# Substitutions in a minibinder against a bacterial cupin domain-containing protein

Target, a bacterial cupin domain-containing protein: MQDSFIKLTDFDKSAIYLTDYSGFSEWERHPAGDELVHVIEGETTLVLLNDGIESKNKLLSGEFLVVPQGVWHRFESPKGLKVLTITPPPTEHSIIKPG

Starting binder, 84 residues: SLDNFGFGPPYLLVRHFIEQNDTSGMSDDEVAAALVDFKIELQKELREEYAGDPEVLAVMDKHVESFRKRAKALYRKVKAELNQ

Predicted starting complex, target first:
């Protein structure tokens, strides 16, 4: 399901992942807790969906953002991204924009 | 970076399509064509958002063509896994 994400280690009730990614992801959310998204290289626009309203958050190399528990989000990274995440399982996915 | 068409968005797209559509009576080629149409439909809003950026539009076109080449094989794989 997320073959491109390499689990580096467990971290408390989460895991630390690293991946190279280029493109546009599906919508995801993590009902069990917050997620750290830390851009190592490249860039992304991390789109958070709150009460049906999109919040577009541009992240450049070295920047990070916390995705709050249960918030649907999506990566727009057409020009490439290497990203480290700390992500609590499980992940819920949606091809269609939720709500 | 590696091509992530194994279990990333292409797998989820195909699984969603099979779960939401009756493909009985369709050949594998017909399903593959419908899957490509669905992928293009999902990109419609993003293509509007990035309409002023030809480099990004070219990336989207590349992803559609890559999916077109693999759609039939991916359908067969996902269908087989859903029948387990």
């Amino acid at each position: 399901m997320q073959d491109s994400f390499i689990k580096l280690t467990d971290f408390d009730k989460s895991a630390i992942y690293l991946t190279d990614y280029s493109g546009f992801s599906e919508w995801e959310r993590h009902p069990a807790g917050d997620e750290l998204v830390h851009v190592i290289e490249g860039e992304t626009t991390l789109v958070l969906l709150n009460d049906g309203i999109e919040s577009k958050n541009k992240l450049l190399s070295g920047e990070f953002l916390v995705v709050p528990q249960g918030v649907w989000h999506r990566f727009e990274s057409p020009k490439g991204l290497k990203v480290l995440t700390i992500t609590p399982p499980p992940t819920e996915h949606s091809i269609i924009k939720p709500g | 970076s590696l091509d992530n068409f194994g279990f990333g968005p292409p797998y989820l797209l195909v699984r969603h399509f099979i779960e939401q559509n009756d493909t009985s009576g369709m050949s594998d080629d017909e399903v593959a064509a419908a899957l490509v149409d669905f992928k293009i439909e999902l990109q419609k809003e993003l293509r509007e958002e990035y309409a002023g950026d030809p480099e990004v539009l070219a990336v989207m076109d590349k992803h559609v063509e890559s999916f077109r080449k693999r759609a039939k094989a991916l359908y067969r794989k996902v269908k087989a896994e859903l029948n387990q």

In the starting complex, binder L46, Y50, V56 and M60, from helices 2 and 3, gathered around target F24, while binder L12 and L42 lay against target I95. Target K56, E76 and K79 supplied polar partners.

All structures and outcomes here were computed, and none was tested experimentally. Each variant carried two binder substitutions and was compared with the parent, the best design up to that point. Residues not marked as the target's belong to the binder.

## 1. Positions 46 and 55

For L to S at position 46 with E to Q at position 55, the predicted effect on binding was unfavorable. L46 had rested on target F24, whereas E55 only grazed target K79. The variant could not be placed reliably, so lost nonpolar contact is only a possible explanation.

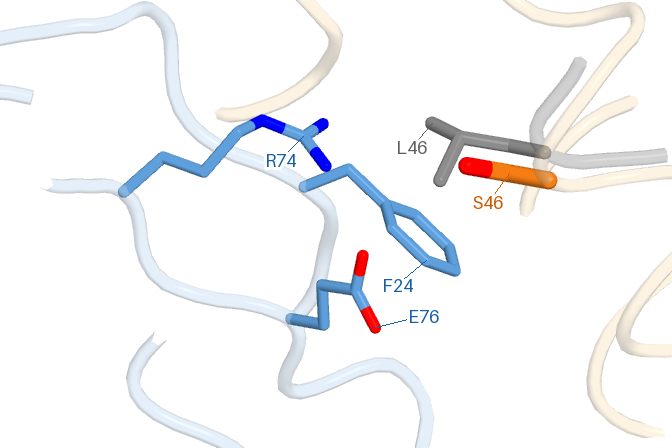
L (gray) to S (orange) at position 46, with target F24, R74 and E76 in blue. Here and below, any dashes link polar atoms that lie close in one sampled model; the text counts only contacts that most of the models share.

## 2. Positions 7 and 46

With F to Y at position 7 and L to N at position 46, the modelled complex was about as tight as the parent's, and the parent was kept. In a shifted pose, N46 retained contact with target F24 and hydrogen-bonded to target R74 and E76, while position 7 left target D3. Gains and losses may have cancelled.

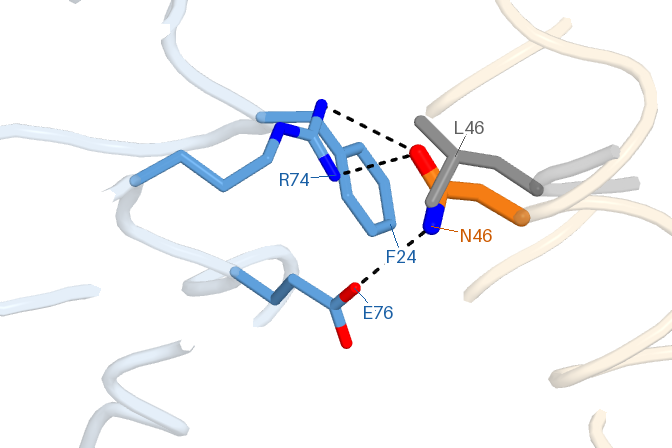
L to N at position 46, with target F24, R74 and E76.

## 3. Positions 7 and 49

The computed verdict on F to Y at position 7 with E to S at position 49 was improved binding, and both were carried forward. E49 had formed a salt bridge with target K56 but sat near target E76. S49 hydrogen-bonded to the same lysine, plausibly without the repulsion between acids. The pose also moved: position 7 left target D3, F38 reached target I96, and E45 approached the like-charged target E54.

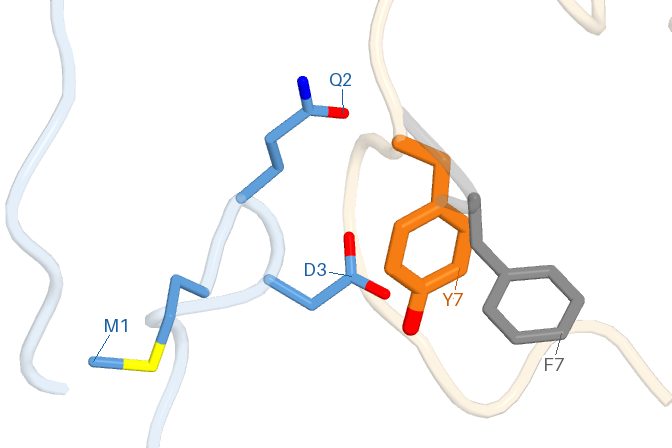
F to Y at position 7, with target M1, Q2 and D3.

## 4. Positions 6 and 59

Calculations indicated that G to Q at position 6 with V to L at position 59 favored complex formation, and this variant became the parent. The longer L59 settled against target P78, which valine had scarcely reached, while Q6 found no consistent partner. Added nonpolar contact may have helped, although neither substitution was tested alone.

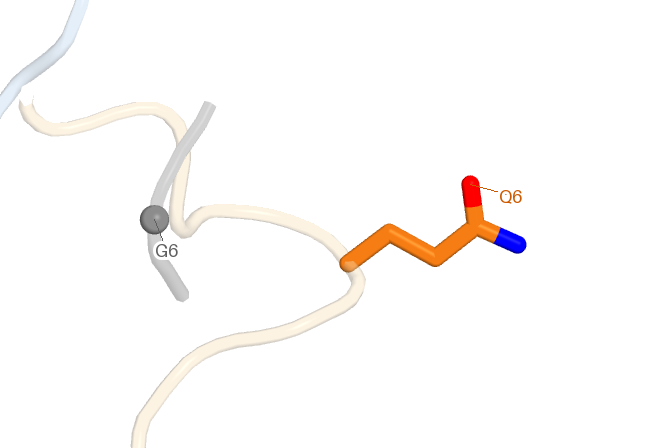
G to Q at position 6, with the old binder superposed on the new pose and no target residue near enough to draw.

## 5. Positions 1 and 5

After S to G at position 1 and F to Y at position 5, predicted affinity decreased. S1 had touched target T87 and made backbone hydrogen bonds to target E28, H30 and E35. G1 kept only the last, suggesting a less securely held terminus. Y5 stayed on target F5 and exchanged target S4 for target Y17.

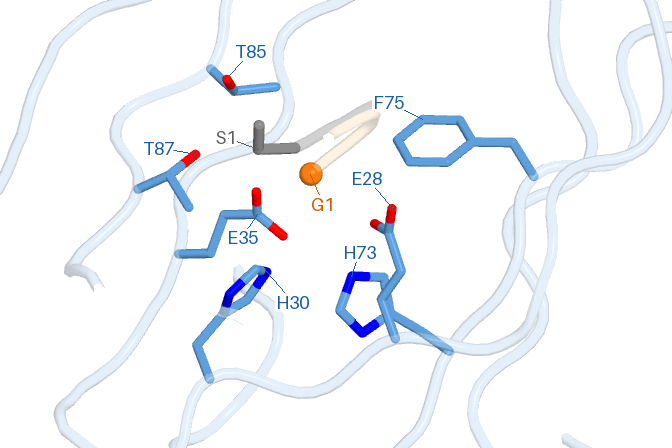
S to G at position 1, with target E28, H30, E35 and T87.

## 6. Positions 5 and 59

With F to E at position 5 and L to K at position 59, the modelled hold on the target was looser. Position 5 lost target S4, and K59 replaced packing against target P78 with a hydrogen bond to its backbone. L12 and L42 gained contact with target I95, but this apparently did not offset losses that included the salt bridge from D53 to target K79.

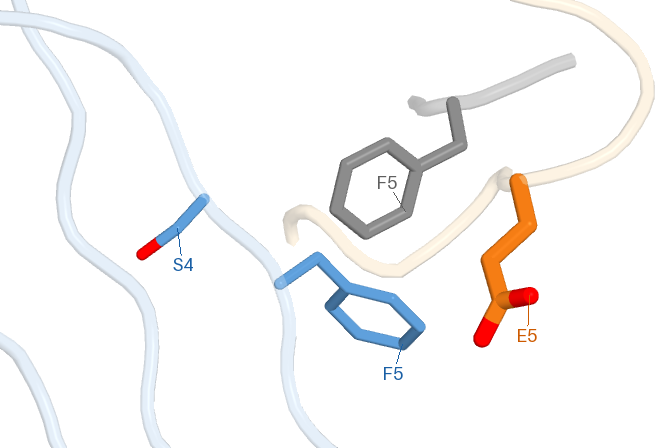
F to E at binder position 5, with target S4 and F5.

## 7. Positions 46 and 55

The predicted effect of L to Y at position 46 with E to S at position 55 was strongly unfavorable. Y46 kept target F24 and hydrogen-bonded to target R74, but positions 46 and 50 stopped packing against target E76, and S49 lost its bond to target K56. Position 55 remained peripheral, so the bulky ring may have unsettled helix 2.

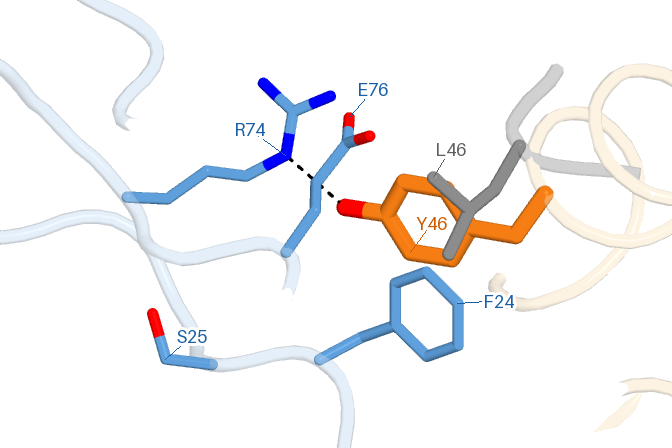
L to Y at position 46, with target F24, S25, R74 and E76.

## 8. Positions 5 and 56

With F to Y at position 5 and V to L at position 56, the binder was predicted to bind much less tightly than the parent. Y5 disengaged from target S4 and F5, while L56 still met target P78. The salt bridge from D53 to target K79 and the contact of P9 with target S25 also disappeared, suggesting a wider disturbance.

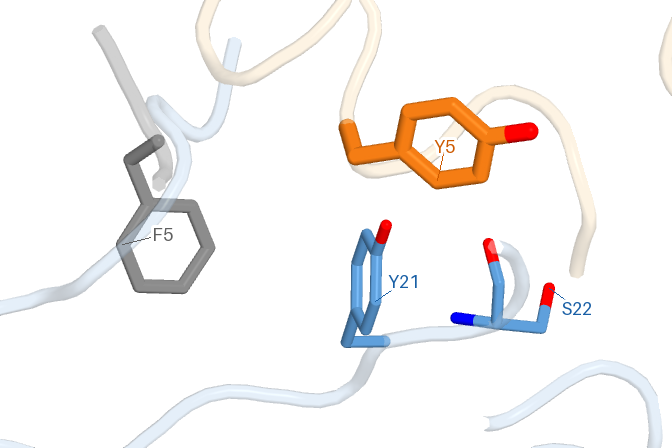
F to Y at position 5, with target Y21 and S22 and the old binder superposed on the new pose.

## 9. Positions 8 and 46

For G to V at position 8 with L to D at position 46, the computed verdict was improved binding, and both were retained. G8 had only brushed target E26. V8 lay against target E26 and I95 and formed a backbone-to-backbone hydrogen bond with target F24. D46 kept contact with target F24 and gained a salt bridge to target R74, perhaps outweighing its proximity to target E76. The pose shifted, bringing F5 onto target G23, F24 and P78, drawing L59 back from that proline, and breaking the bond from S49 to target K56.

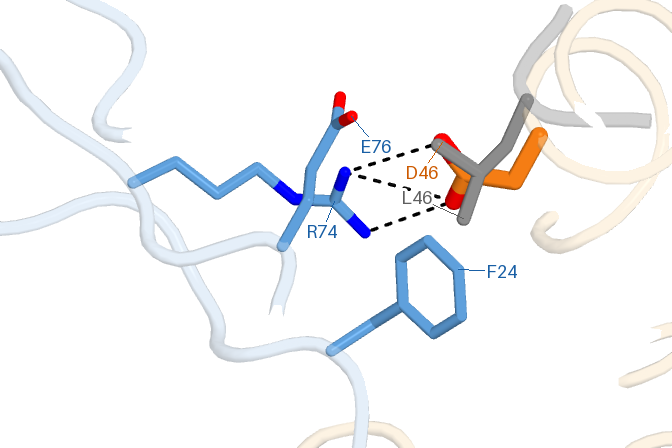
L to D at position 46, with target F24, R74 and E76.

## 10. Positions 2 and 59

L to M at position 2 with L to V at position 59 was calculated to favor complex formation, giving a new parent. L2 had lacked a stable partner, whereas M2 lay on target P78 and K79. Position 59, by now marginal, lost little. S1 gained backbone hydrogen bonds to target S22 and K79, and V56 reached that lysine. A better anchored N terminus is a plausible explanation.

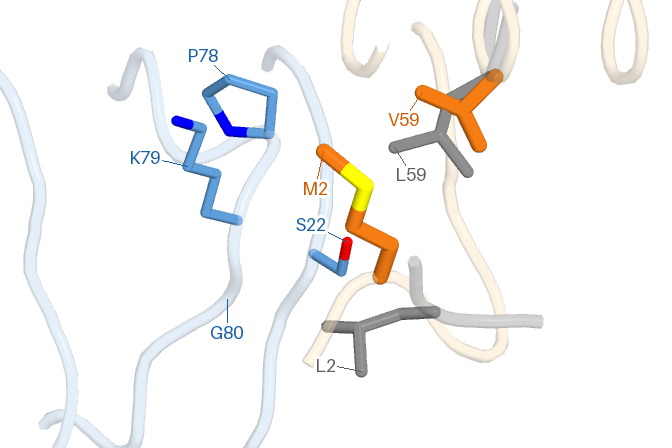
L to M at position 2 and L to V at position 59, with target S22, P78, K79 and G80.

## 11. Positions 4 and 38

With N to V at position 4 and F to Y at position 38, predicted affinity fell sharply. No reliable pose emerged. N4 had only skimmed target S22, and F38 target I95 and I96, so the contacts did not explain the loss.

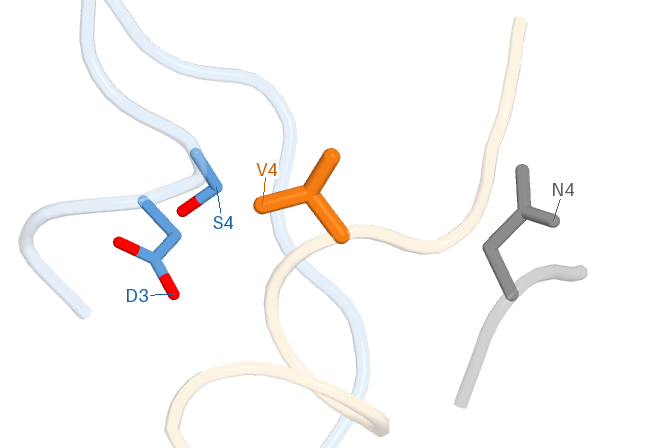
N to V at position 4, overlaid on the parent's pose, with target D3 and S4.

## 12. Positions 3 and 53

After D to T at position 3 and D to Y at position 53, the modelled hold was far looser. D3 had hardly contacted target S22, but D53 had paired with target K79, a salt bridge tyrosine cannot make. That loss may have mattered, though the variant's placement was too uncertain to tell.

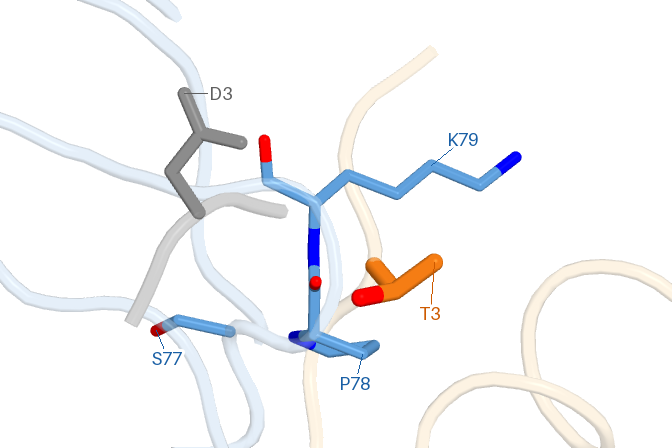
D to T at position 3, overlaid on the parent's pose, with target S77, P78 and K79.

## 13. Positions 6 and 7

Q to E at position 6 with Y to F at position 7 had a strongly unfavorable predicted effect. Position 6 lost its backbone pairing with target S22 and F24, and F7 lacked the hydroxyl to bond with target R74. In a shifted pose, F7 packed broadly, including against target Y21, F24 and F75, but S1 and M2 released target K79. The new contacts apparently could not replace the old arrangement.

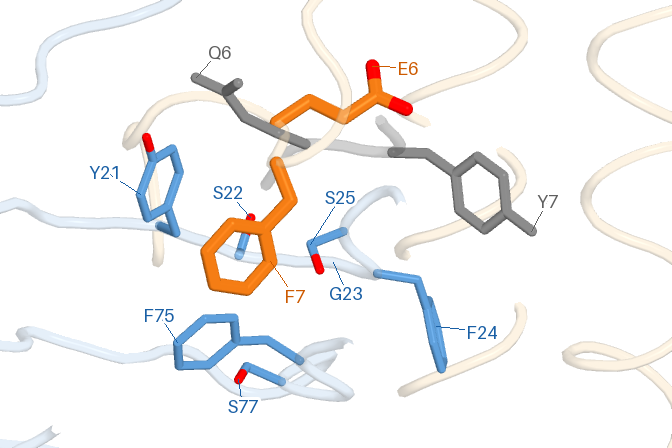
Y to F at position 7 and Q to E at position 6, with target Y21 through S25 and the old binder superposed on the new pose.

## 14. Positions 46 and 56

With D to Y at position 46 and V to F at position 56, the computed complex was far less tight. D46 had paired with target R74, and V56 had fitted against target F24, P78 and K79. Lost charge and crowding are both plausible causes, but no dependable pose was obtained.

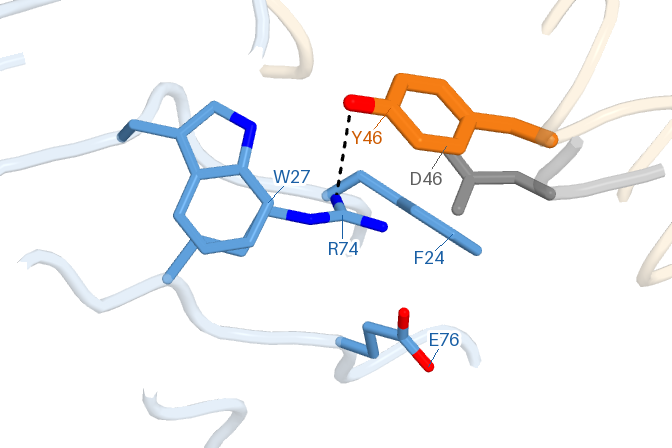
D to Y at position 46, with target F24, W27, R74 and E76.

## 15. Positions 7 and 50

The predicted verdict on Y to R at position 7 with Y to P at position 50 was greatly reduced binding. Both tyrosines had touched target F24, with Y7 hydrogen-bonded to target R74 and Y50 to target E76. The variant had no well-defined pose; besides removing a ring, proline may have disrupted helix 2.

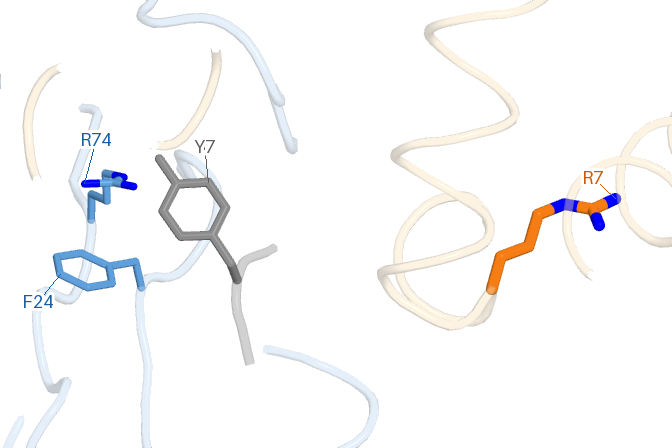
Y to R at position 7, overlaid on the parent's pose, with target F24 and R74.

## 16. Positions 7 and 9

Calculations indicated that Y to N at position 7 with P to A at position 9 strongly disfavored complex formation. N7 lost target F24 and R74, and A9 only grazed target E26, where proline had packed. The pose shifted, and S1 and M2 left target K79, suggesting that the loop's contacts depended on one another.

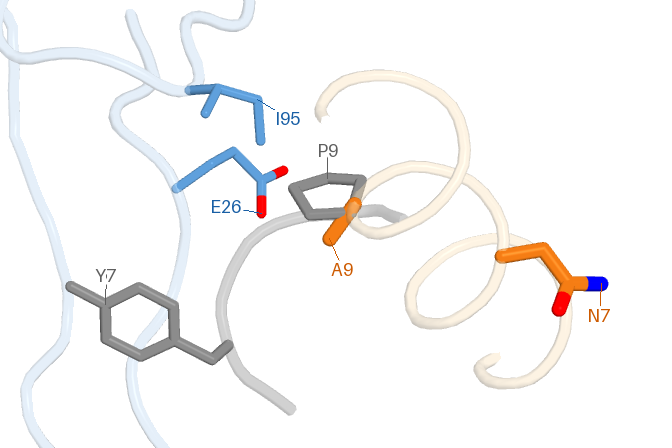
Y to N at position 7 and P to A at position 9, with target E26 and I95 and the old binder superposed on the new pose.

## 17. Positions 6 and 46

After Q to E at position 6 and D to P at position 46, expected affinity dropped steeply. Q6 had paired with the backbone of target S22 and F24, and D46 with target R74. Proline removed the charge and may have distorted helix 2, but the variant could not be positioned with confidence.

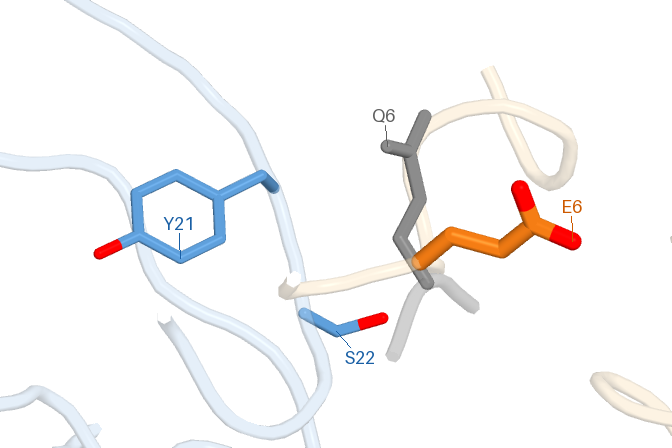
Q to E at position 6, with target Y21 and S22.

## 18. Positions 1 and 5

With S to A at position 1 and F to Y at position 5, the predicted hold was much looser than the parent's. A1 lost the backbone bonds to target S22 and K79, and Y5 kept target G23 but lost target F24 and P78. M2 and V56 also left target K79. The added hydroxyl may have suited this nonpolar patch poorly, though its effect was not isolated.

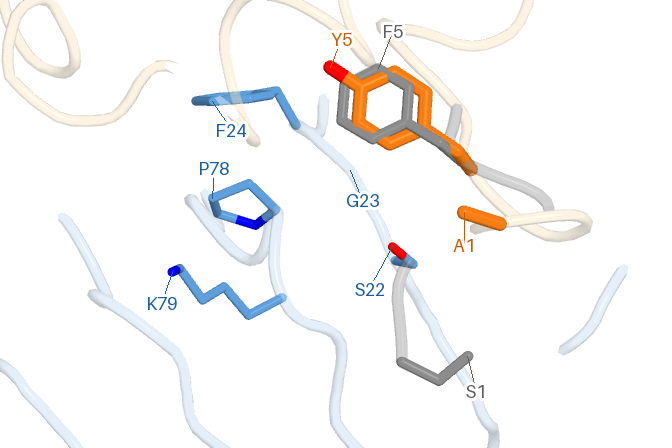
F to Y at position 5 and S to A at position 1, with target S22, G23, F24, P78 and K79.

## The final design and the target's preferences

Variant 10 was the best overall: SMDNFQYVPPYLLVRHFIEQNDTSGMSDDEVAAALVDFKIELQKEDRESYAGDPEVLAVMDKHVESFRKRAKALYRKVKAELNQ

It differed from the start by M2, Q6, Y7, V8, D46 and S49, position 59 having returned to valine. Its predicted binding was far better than the starting binder's, and its interface was modelled with confidence.

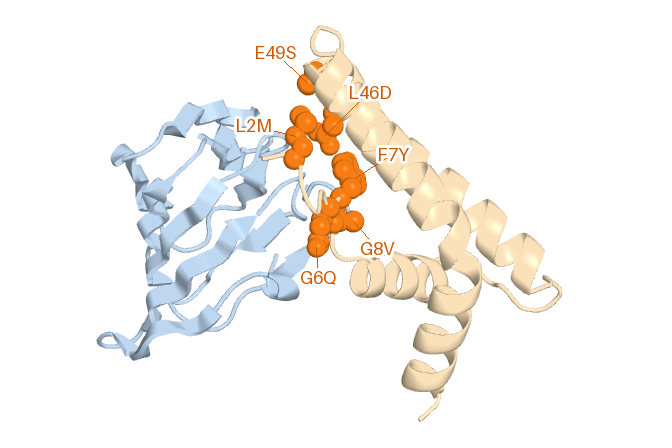
The final complex, with the target pale blue, the binder pale orange and side chains that differ from the start as orange spheres.

Because substitutions came in pairs, preferences at single positions remain inferences. The predictions favored enclosing target F24 with aromatic F5, Y7 and Y50 and nonpolar V56 and M60, and covering target I95 with V8, L12, H16 and L42. They also favored an N-terminal loop fastened by backbone hydrogen bonds from S1, Q6 and V8, with flexible, nonpolar M2 on target P78 and K79 and P9 on target E26. Around this core, short acids at positions 46 and 53 paired with target R74 and K79, the tyrosines at 7 and 50 hydrogen-bonded to target R74 and E76, and position 49 was small and neutral.

The predictions disfavored variants with aromatic bulk at 46 or anything larger than valine at 56, proline in helix 2, tyrosine or glutamate at 5, or glutamate at 6. They likewise disfavored variants that replaced S1, Y7 or D53.